# Editing a minibinder against a coral HMG box protein

The target is an HMG box domain-containing protein from Scleractinia.

Target sequence: MVSPQKPPNGWTAFLNENLKERVQNNQIPGRTERITFLKSIQNMAEEWRQLSVHEKRDYKQKAIELHLKRKQERHQIREETKENRRREQLREKAYESLAIMRN

Starting binder, the first reference: MSVEDAKEFLIEFLRYNDISKEEVKRIIRELLKEDAKPFRKLRRAAYEDDMDEFVRLSKKNPKALVLFLIYTLASEQYGDDFDDILEEFESQ

Here is the predicted structure of the unmutated complex.
Amino acid sequence: MVSPQKPPNGWTAFLNENLKERVQNNQIPGRTERITFLKSIQNMAEEWRQLSVHEKRDYKQKAIELHLKRKQERHQIREETKENRRREQLREKAYESLAIMRN
Amino acid sequence: MSVEDAKEFLIEFLRYNDISKEEVKRIIRELLKEDAKPFRKLRRAAYEDDMDEFVRLSKKNPKALVLFLIYTLASEQYGDDFDDILEEFESQ
């Protein structure tokens, strides 16, 4: 079966929230700034270290809430997919029964 | 830009945010073949909120940093820690 997901963690949530902006900033061509992309991620770790305890807790809480929301959405989609497949199988059975009766 | 131009610029930012889960798994598995132990140390530092160790390891092993970035983006996108894949390389 699927093993439980690890709880979200504040640093990885902070990283992912800010990563898109840093990727976009490093798409500008022609400078040594390409070398700085990995360094900017290392600097982001320093920014994380300097956040207050309350700020870090806020990021962790946001990550927990988003994780639970996404987990619920995936479960919903999975349950809807199962039900649609079941309905389709019942329709196929019904069509097969009707086809036999018409012969 | 180092480590293969930040591994194809994080695999073209996960193929424009539309990468399939199967393709992501293949990429992670391929990268782990090269850097499984440094990746595990870096991941452990991140999850333990040990930023001194995270920065130290990321400077020592930039390939592991690139893998970690790809891993965290994919993990958040699919809500999956890919434990099955990581377990394949636990003995290294």

All structures here are computed, so every effect on binding is a prediction rather than a measurement.

1. The binder's M51 rests against the target's W11, A45, W48 and R49, and its D81 hydrogen-bonds to the backbone of target K6. Is a variant with M to E at position 51 and D to Q at position 81 worse at binding than the reference? Yes, it is predicted to be worse, and the reference stays. No reliable pose emerges. A charge may suit the tryptophan-lined patch poorly, though either edit could be responsible.

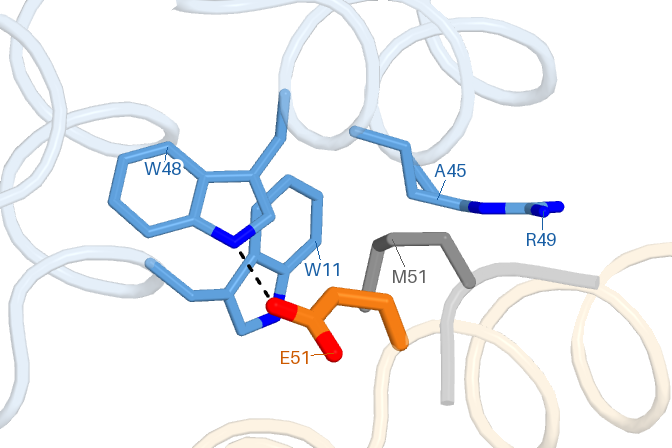
M to E at position 51 beside target W11, A45, W48 and R49, with the old side chain gray, the new one orange and target residues blue. These views use one predicted model apiece and draw its polar contacts as dashes; the text follows the consensus of the predictions, so the two can differ.

2. Binder loop residue D49 hydrogen-bonds to target W48, while binder K59 grazes target Q42. After D to E at position 49 and K to N at position 59, does the binder bind more or less avidly? More avidly, the prediction suggests, and this becomes the reference. E49 hydrogen-bonds to target N9 and lies against W11, while N59 hydrogen-bonds to Q42. Glutamate's longer reach and the pairing of two amides may both help.

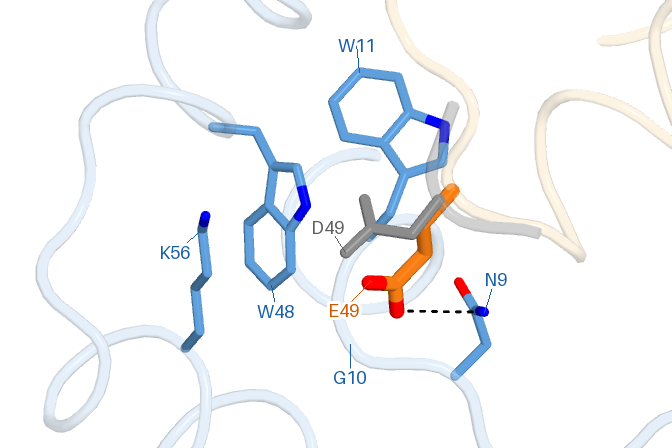
D to E at position 49, with target N9, W11 and W48.

3. Binder E4 leans on target I35 and L38, and binder A46 just reaches target N9 and W11. Do E to Q at position 4 and A to F at position 46 weaken or strengthen the grip? They greatly weaken the predicted grip and are dropped. The binder cannot be placed reliably, perhaps because a ring does not fit where alanine sat.

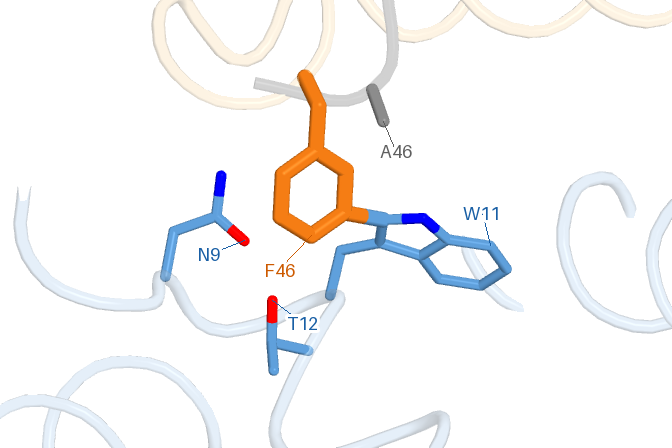
A to F at position 46, with target N9, W11 and T12.

4. Binder I11 has no consistent target contact, and A46 sits lightly against target N9 and W11. Do I to V at position 11 and A to F at position 46 render the binder less effective? Yes, far less effective by prediction, so the reference stands. Again the pose is uncertain. Two large losses sharing F46 suggest crowding there, although that edit is never tested alone.

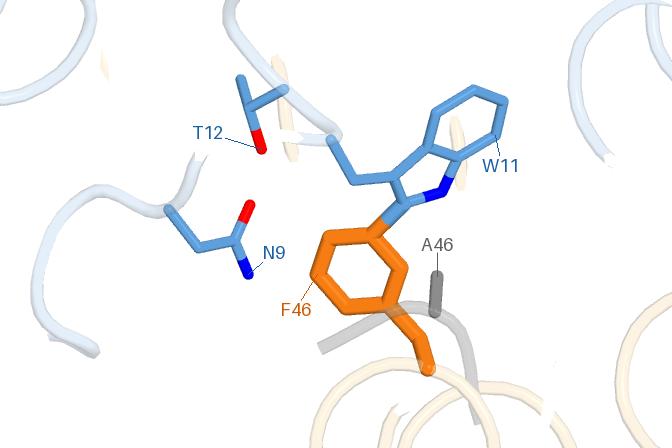
A to F at position 46, near target N9, W11 and T12.

5. Binder I11, in helix 1, lacks a steady partner, while M51, in helix 3, covers target W11, A45, W48 and R49. Is a variant with I to F at position 11 and M to L at position 51 worse at binding? No, it is predicted to be better and becomes the reference. The pose shifts, and F11 meets target V23, I28, P29, G30 and F37, while L51 keeps W11, A45 and W48. Binder L14 also reaches target L19 and K20. Newly buried nonpolar surface probably helps, but the edits' contributions cannot be separated.

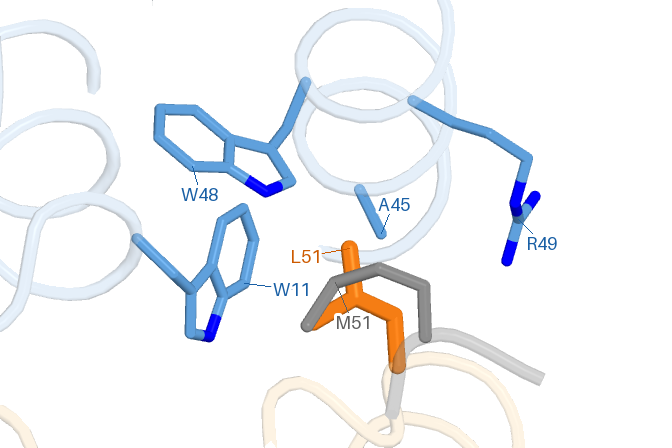
M to L at position 51, with target W11, A45, W48 and R49.

6. Binder F54 contacts target W11 and L15, binder V55 contacts target Q42, and binder D83 brushes target Q5. After F to Q at position 54, V to A at position 55 and D to T at position 83, is binding more or less avid? Apparently neither: predicted binding is about the same, and the reference stays. Q54 loses L15 but hydrogen-bonds to W11, which may compensate. A55 still meets Q42, and T83 has no regular partner.

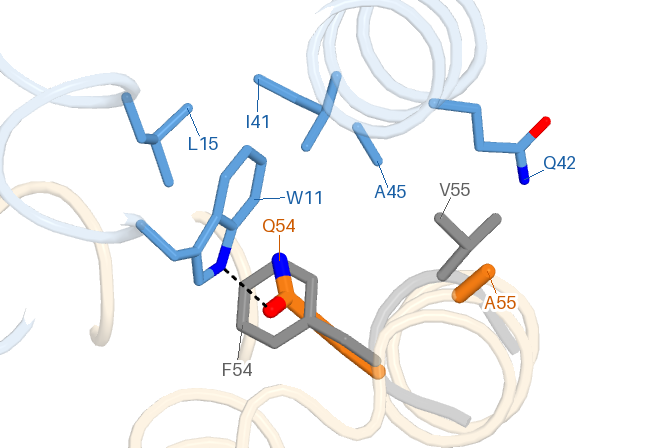
F to Q at position 54 and V to A at position 55, with target W11, L15 and Q42.

7. Neither M1 nor D5 of the binder touches the target consistently. Do M to P at position 1 and D to E at position 5 weaken or strengthen the grip? Neither, as the computed grip is essentially unchanged, and the reference is kept. The new residues also lack steady contacts, which likely explains the indifference.

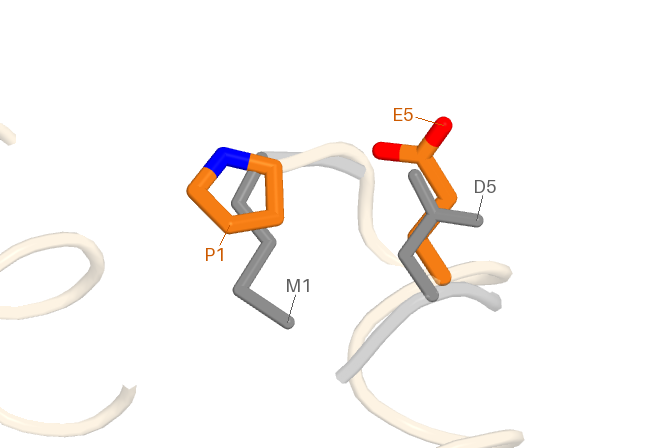
M to P at position 1 and D to E at position 5, with no target residue near enough to draw.

8. Binder E4 skims target R34, and the backbone of binder A46 hydrogen-bonds to target N9. Do E to D at position 4 and A to S at position 46 make the binder less effective? No, it is predicted to be about equally effective, and neither edit is kept. D4 has no steady contact, while S46 keeps the backbone bond and adds a hydrogen bond to target T12. Serine seems small enough to fit.

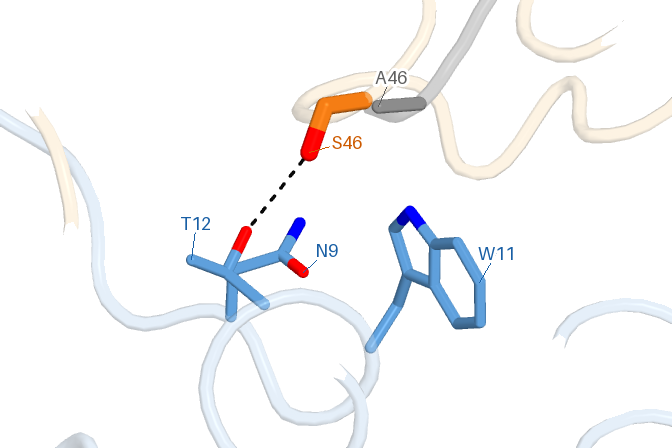
A to S at position 46, with target N9, W11 and T12.

9. Binder E76 contacts target L66 and R70, binder D80 forms a salt bridge with target R74, and binder E87 has no steady partner. Is a variant with E to R at position 76, D to N at position 80 and E to R at position 87 worse at binding? No, it is modelled as roughly equivalent, so the reference holds. R76 pairs with target E17, N80 touches R74 without the salt bridge, and R87 grazes target Q5. One ion pair may simply replace another.

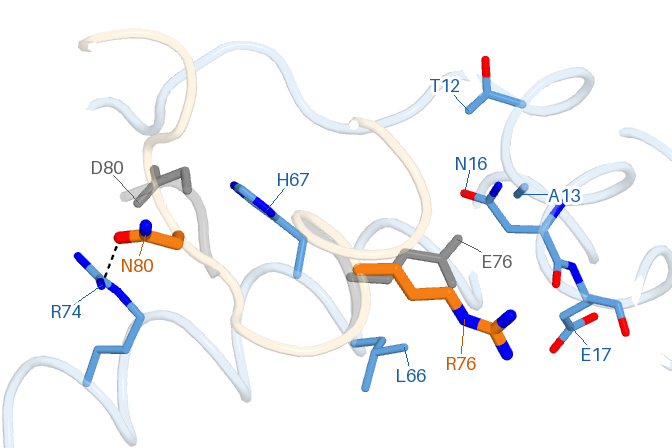
E to R at position 76 and D to N at position 80, with target N16, E17, L66 and R74.

10. Binder L51 nestles against target W11, A45 and W48, and binder F54 against target W11 and L15. After L to F at position 51 and F to Y at position 54, is binding more or less avid? Much less avid, by prediction, and both edits are discarded. F51 keeps the same partners and Y54 trades L15 for A45, while binder K7 loses its hydrogen bond to target T32. The extra bulk may disturb the fit, but the contacts hardly explain so large a loss.

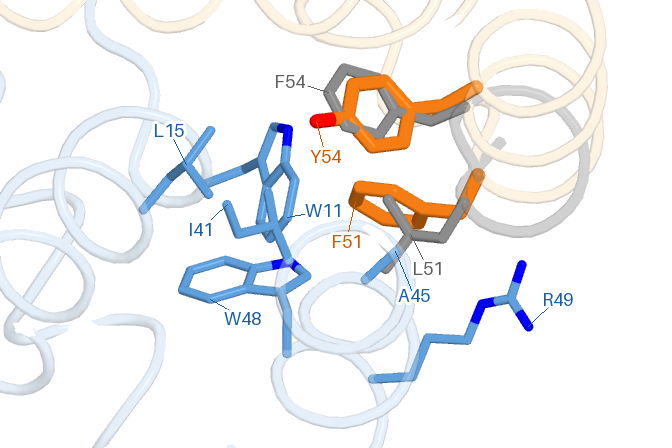
L to F at position 51 and F to Y at position 54, with target W11, L15, A45 and W48.

11. Binder F54 lies on target W11 and L15. Binder S58 and L65 both brush target L38, with L65 also skimming target F37 and I41. Do F to L at position 54, S to N at position 58 and L to F at position 65 weaken or strengthen the grip? They weaken the modelled grip sharply, and the reference stays. No dependable pose shows why. Since position 54 tolerates glutamine in trial 6, crowding at 58 or 65 is plausible.

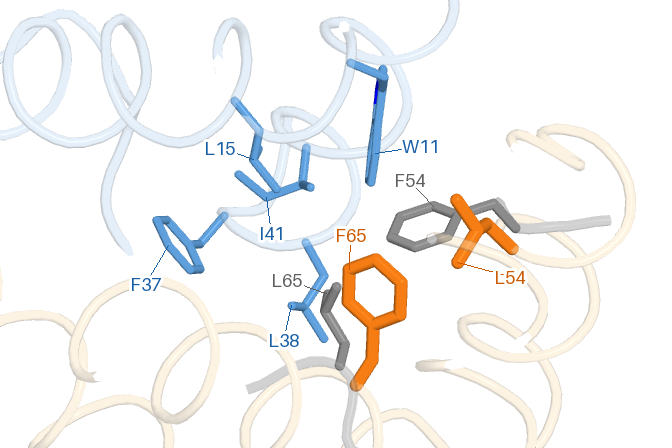
F to L at position 54 and L to F at position 65, with target W11, L15, F37, L38 and I41.

12. Binder K7 touches target F37 and hydrogen-bonds to the backbone of target T32, while binder A46 bonds through its backbone to target N9. Do K to H at position 7 and A to L at position 46 render the binder less effective? Yes, predicted binding is far poorer, and the edits are dropped. H7 contacts target R34 and F37 without the T32 bond, L46 presses on target W11 and T12, and binder F11 loses target I28, P29 and G30. This fits a size limit at 46, though H7 may contribute.

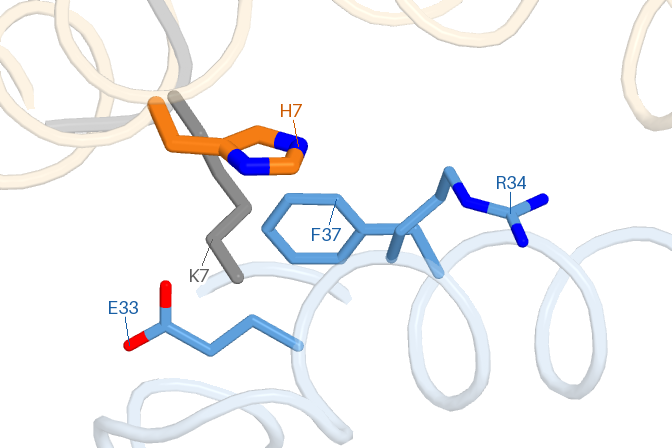
K to H at position 7, with target E33, R34 and F37 and the old binder laid onto the new pose.

13. Binder K7 contacts target T32 and F37, and binder S58 grazes target L38. Binder T72, in helix 4, touches target T12 and hydrogen-bonds to N16. Is a variant with K to L at position 7, S to A at position 58 and T to N at position 72 worse at binding? No, it is predicted to be better and becomes the reference. L7 keeps F37, A58 still grazes L38, and N72 hydrogen-bonds to both N16 and the T12 backbone. An amide that both donates and accepts may suit this polar spot, and leucine may suit the aromatic ring, but no edit is isolated.

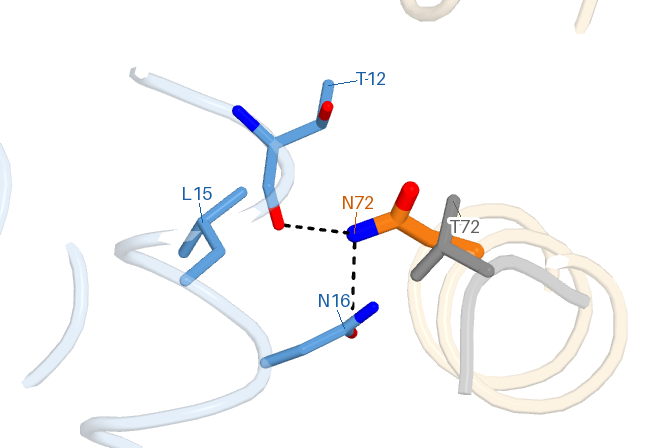
T to N at position 72, with target T12, L15 and N16.

14. In binder helix 4, L65 meets target F37, L73 meets target N16 and K20, and E76 contacts target N16 and L66 and forms a salt bridge with K20. After L to Y at position 65, L to V at position 73 and E to D at position 76, is binding more or less avid? Less avid, the prediction suggests, so the reference remains. Y65 moves to target L38 and I41, V73 makes only glancing contact, and D76 pairs with target K6 instead. The shorter side chains may cost the hold on K20.

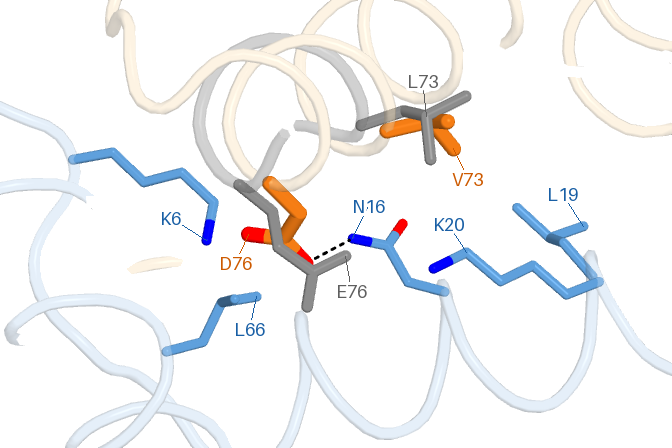
E to D at position 76 and L to V at position 73, with target K6, N16, L19, K20 and L66.

15. Binder V3 rests on target R34, and binder L51 on target W11, A45, W48 and R49. Do V to I at position 3 and L to F at position 51 weaken or strengthen the grip? They greatly weaken the computed grip and are not kept. I3 retains R34, but F51 holds only the tryptophans, and binder Y47 loses target N9 and T12. A second large loss with F51 suggests that its ring is too bulky here.

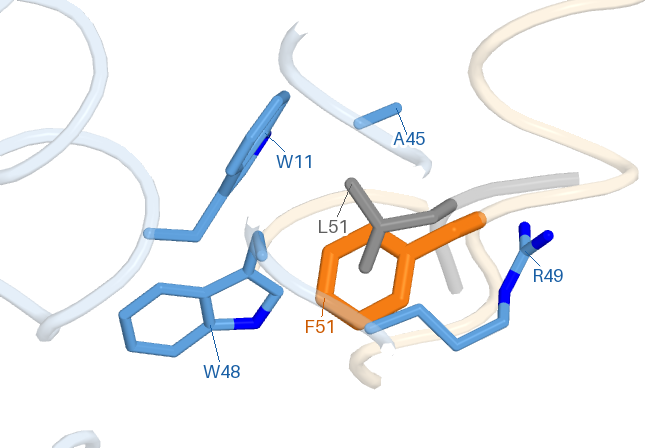
L to F at position 51, with target W11, A45, W48 and R49.

16. Binder L7 touches target F37, while binder Y47 lies against target K6 and T12 and bonds through its backbone to N9. Do L to V at position 7 and Y to W at position 47 make the binder less effective? Yes, it is predicted to bind less well, and the reference stays. V7 keeps F37, but W47 contacts only target P7, and binder N72 loses some hydrogen bonding. The larger ring may unsettle this polar region.

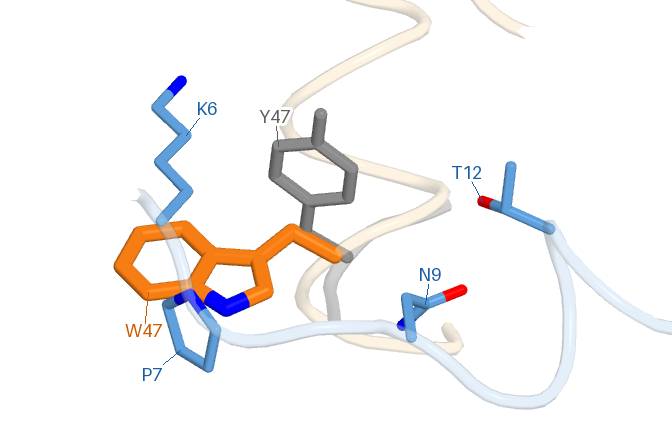
Y to W at position 47, with target K6, P7, N9 and T12.

17. Binder Y47 contacts target K6, N9 and T12, and binder L51 covers target W11, A45, W48 and R49. Is a variant with Y to F at position 47 and L to D at position 51 worse at binding? Yes, far worse by prediction, and it is set aside. The pose shifts and F47 keeps only K6. D51 hydrogen-bonds to W48 and pairs with target K56, but leaves W11 and A45. As in trial 1, an acid seems a poor substitute for nonpolar packing, though the missing tyrosine hydroxyl may also matter.

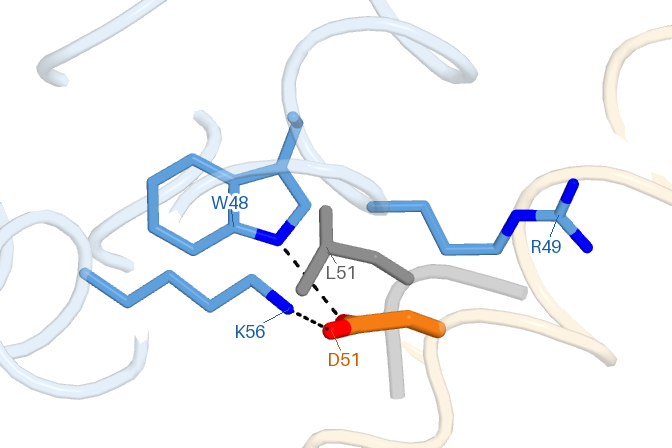
L to D at position 51, with target W48, R49 and K56 and the old binder laid onto the new pose.

The best design comes from trial 13, carries the edits of trials 2, 5 and 13, and is predicted to bind far better than the start.

Final sequence: MSVEDALEFLFEFLRYNDISKEEVKRIIRELLKEDAKPFRKLRRAAYEEDLDEFVRLANKNPKALVLFLIYNLASEQYGDDFDDILEEFESQ

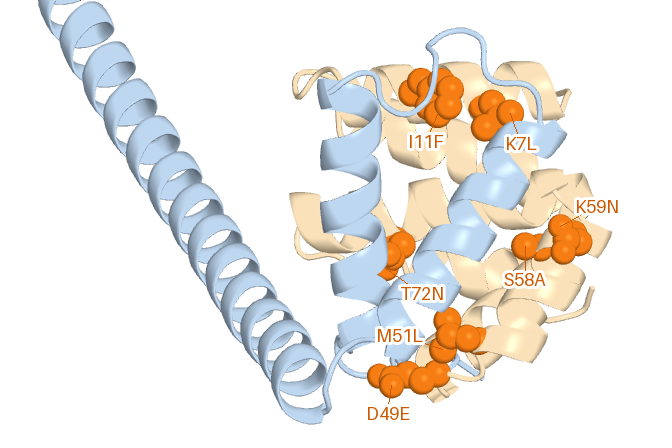
The final complex, with the target pale blue, the binder pale orange and side chains that differ from the start as orange spheres.

The predictions favor a binder that covers two nonpolar areas. In helix 1, an aromatic F11 and leucines at 7, 10 and 14 spread over the target surface around L19, V23, I28 and F37. In helix 3, a medium aliphatic residue, L51, fits target W11, A45 and W48. Polar partners complete the interface: binder N72 with target T12 and N16, binder N59 with target Q42, and the binder backbone at 46 and 47 with target N9. The binder's acidic E4, D52 and E76 pair with target R34, R49 and K20, respectively.

Because edits come in groups, each preference is an inference. The predictions favor keeping binder position 46 small, as alanine or serine, with tyrosine at 47 and glutamate at 49. They disfavor bulk at 46, an acid or phenylalanine at 51 and, less certainly, aromatic rings at 65 or shorter side chains at 73 and 76.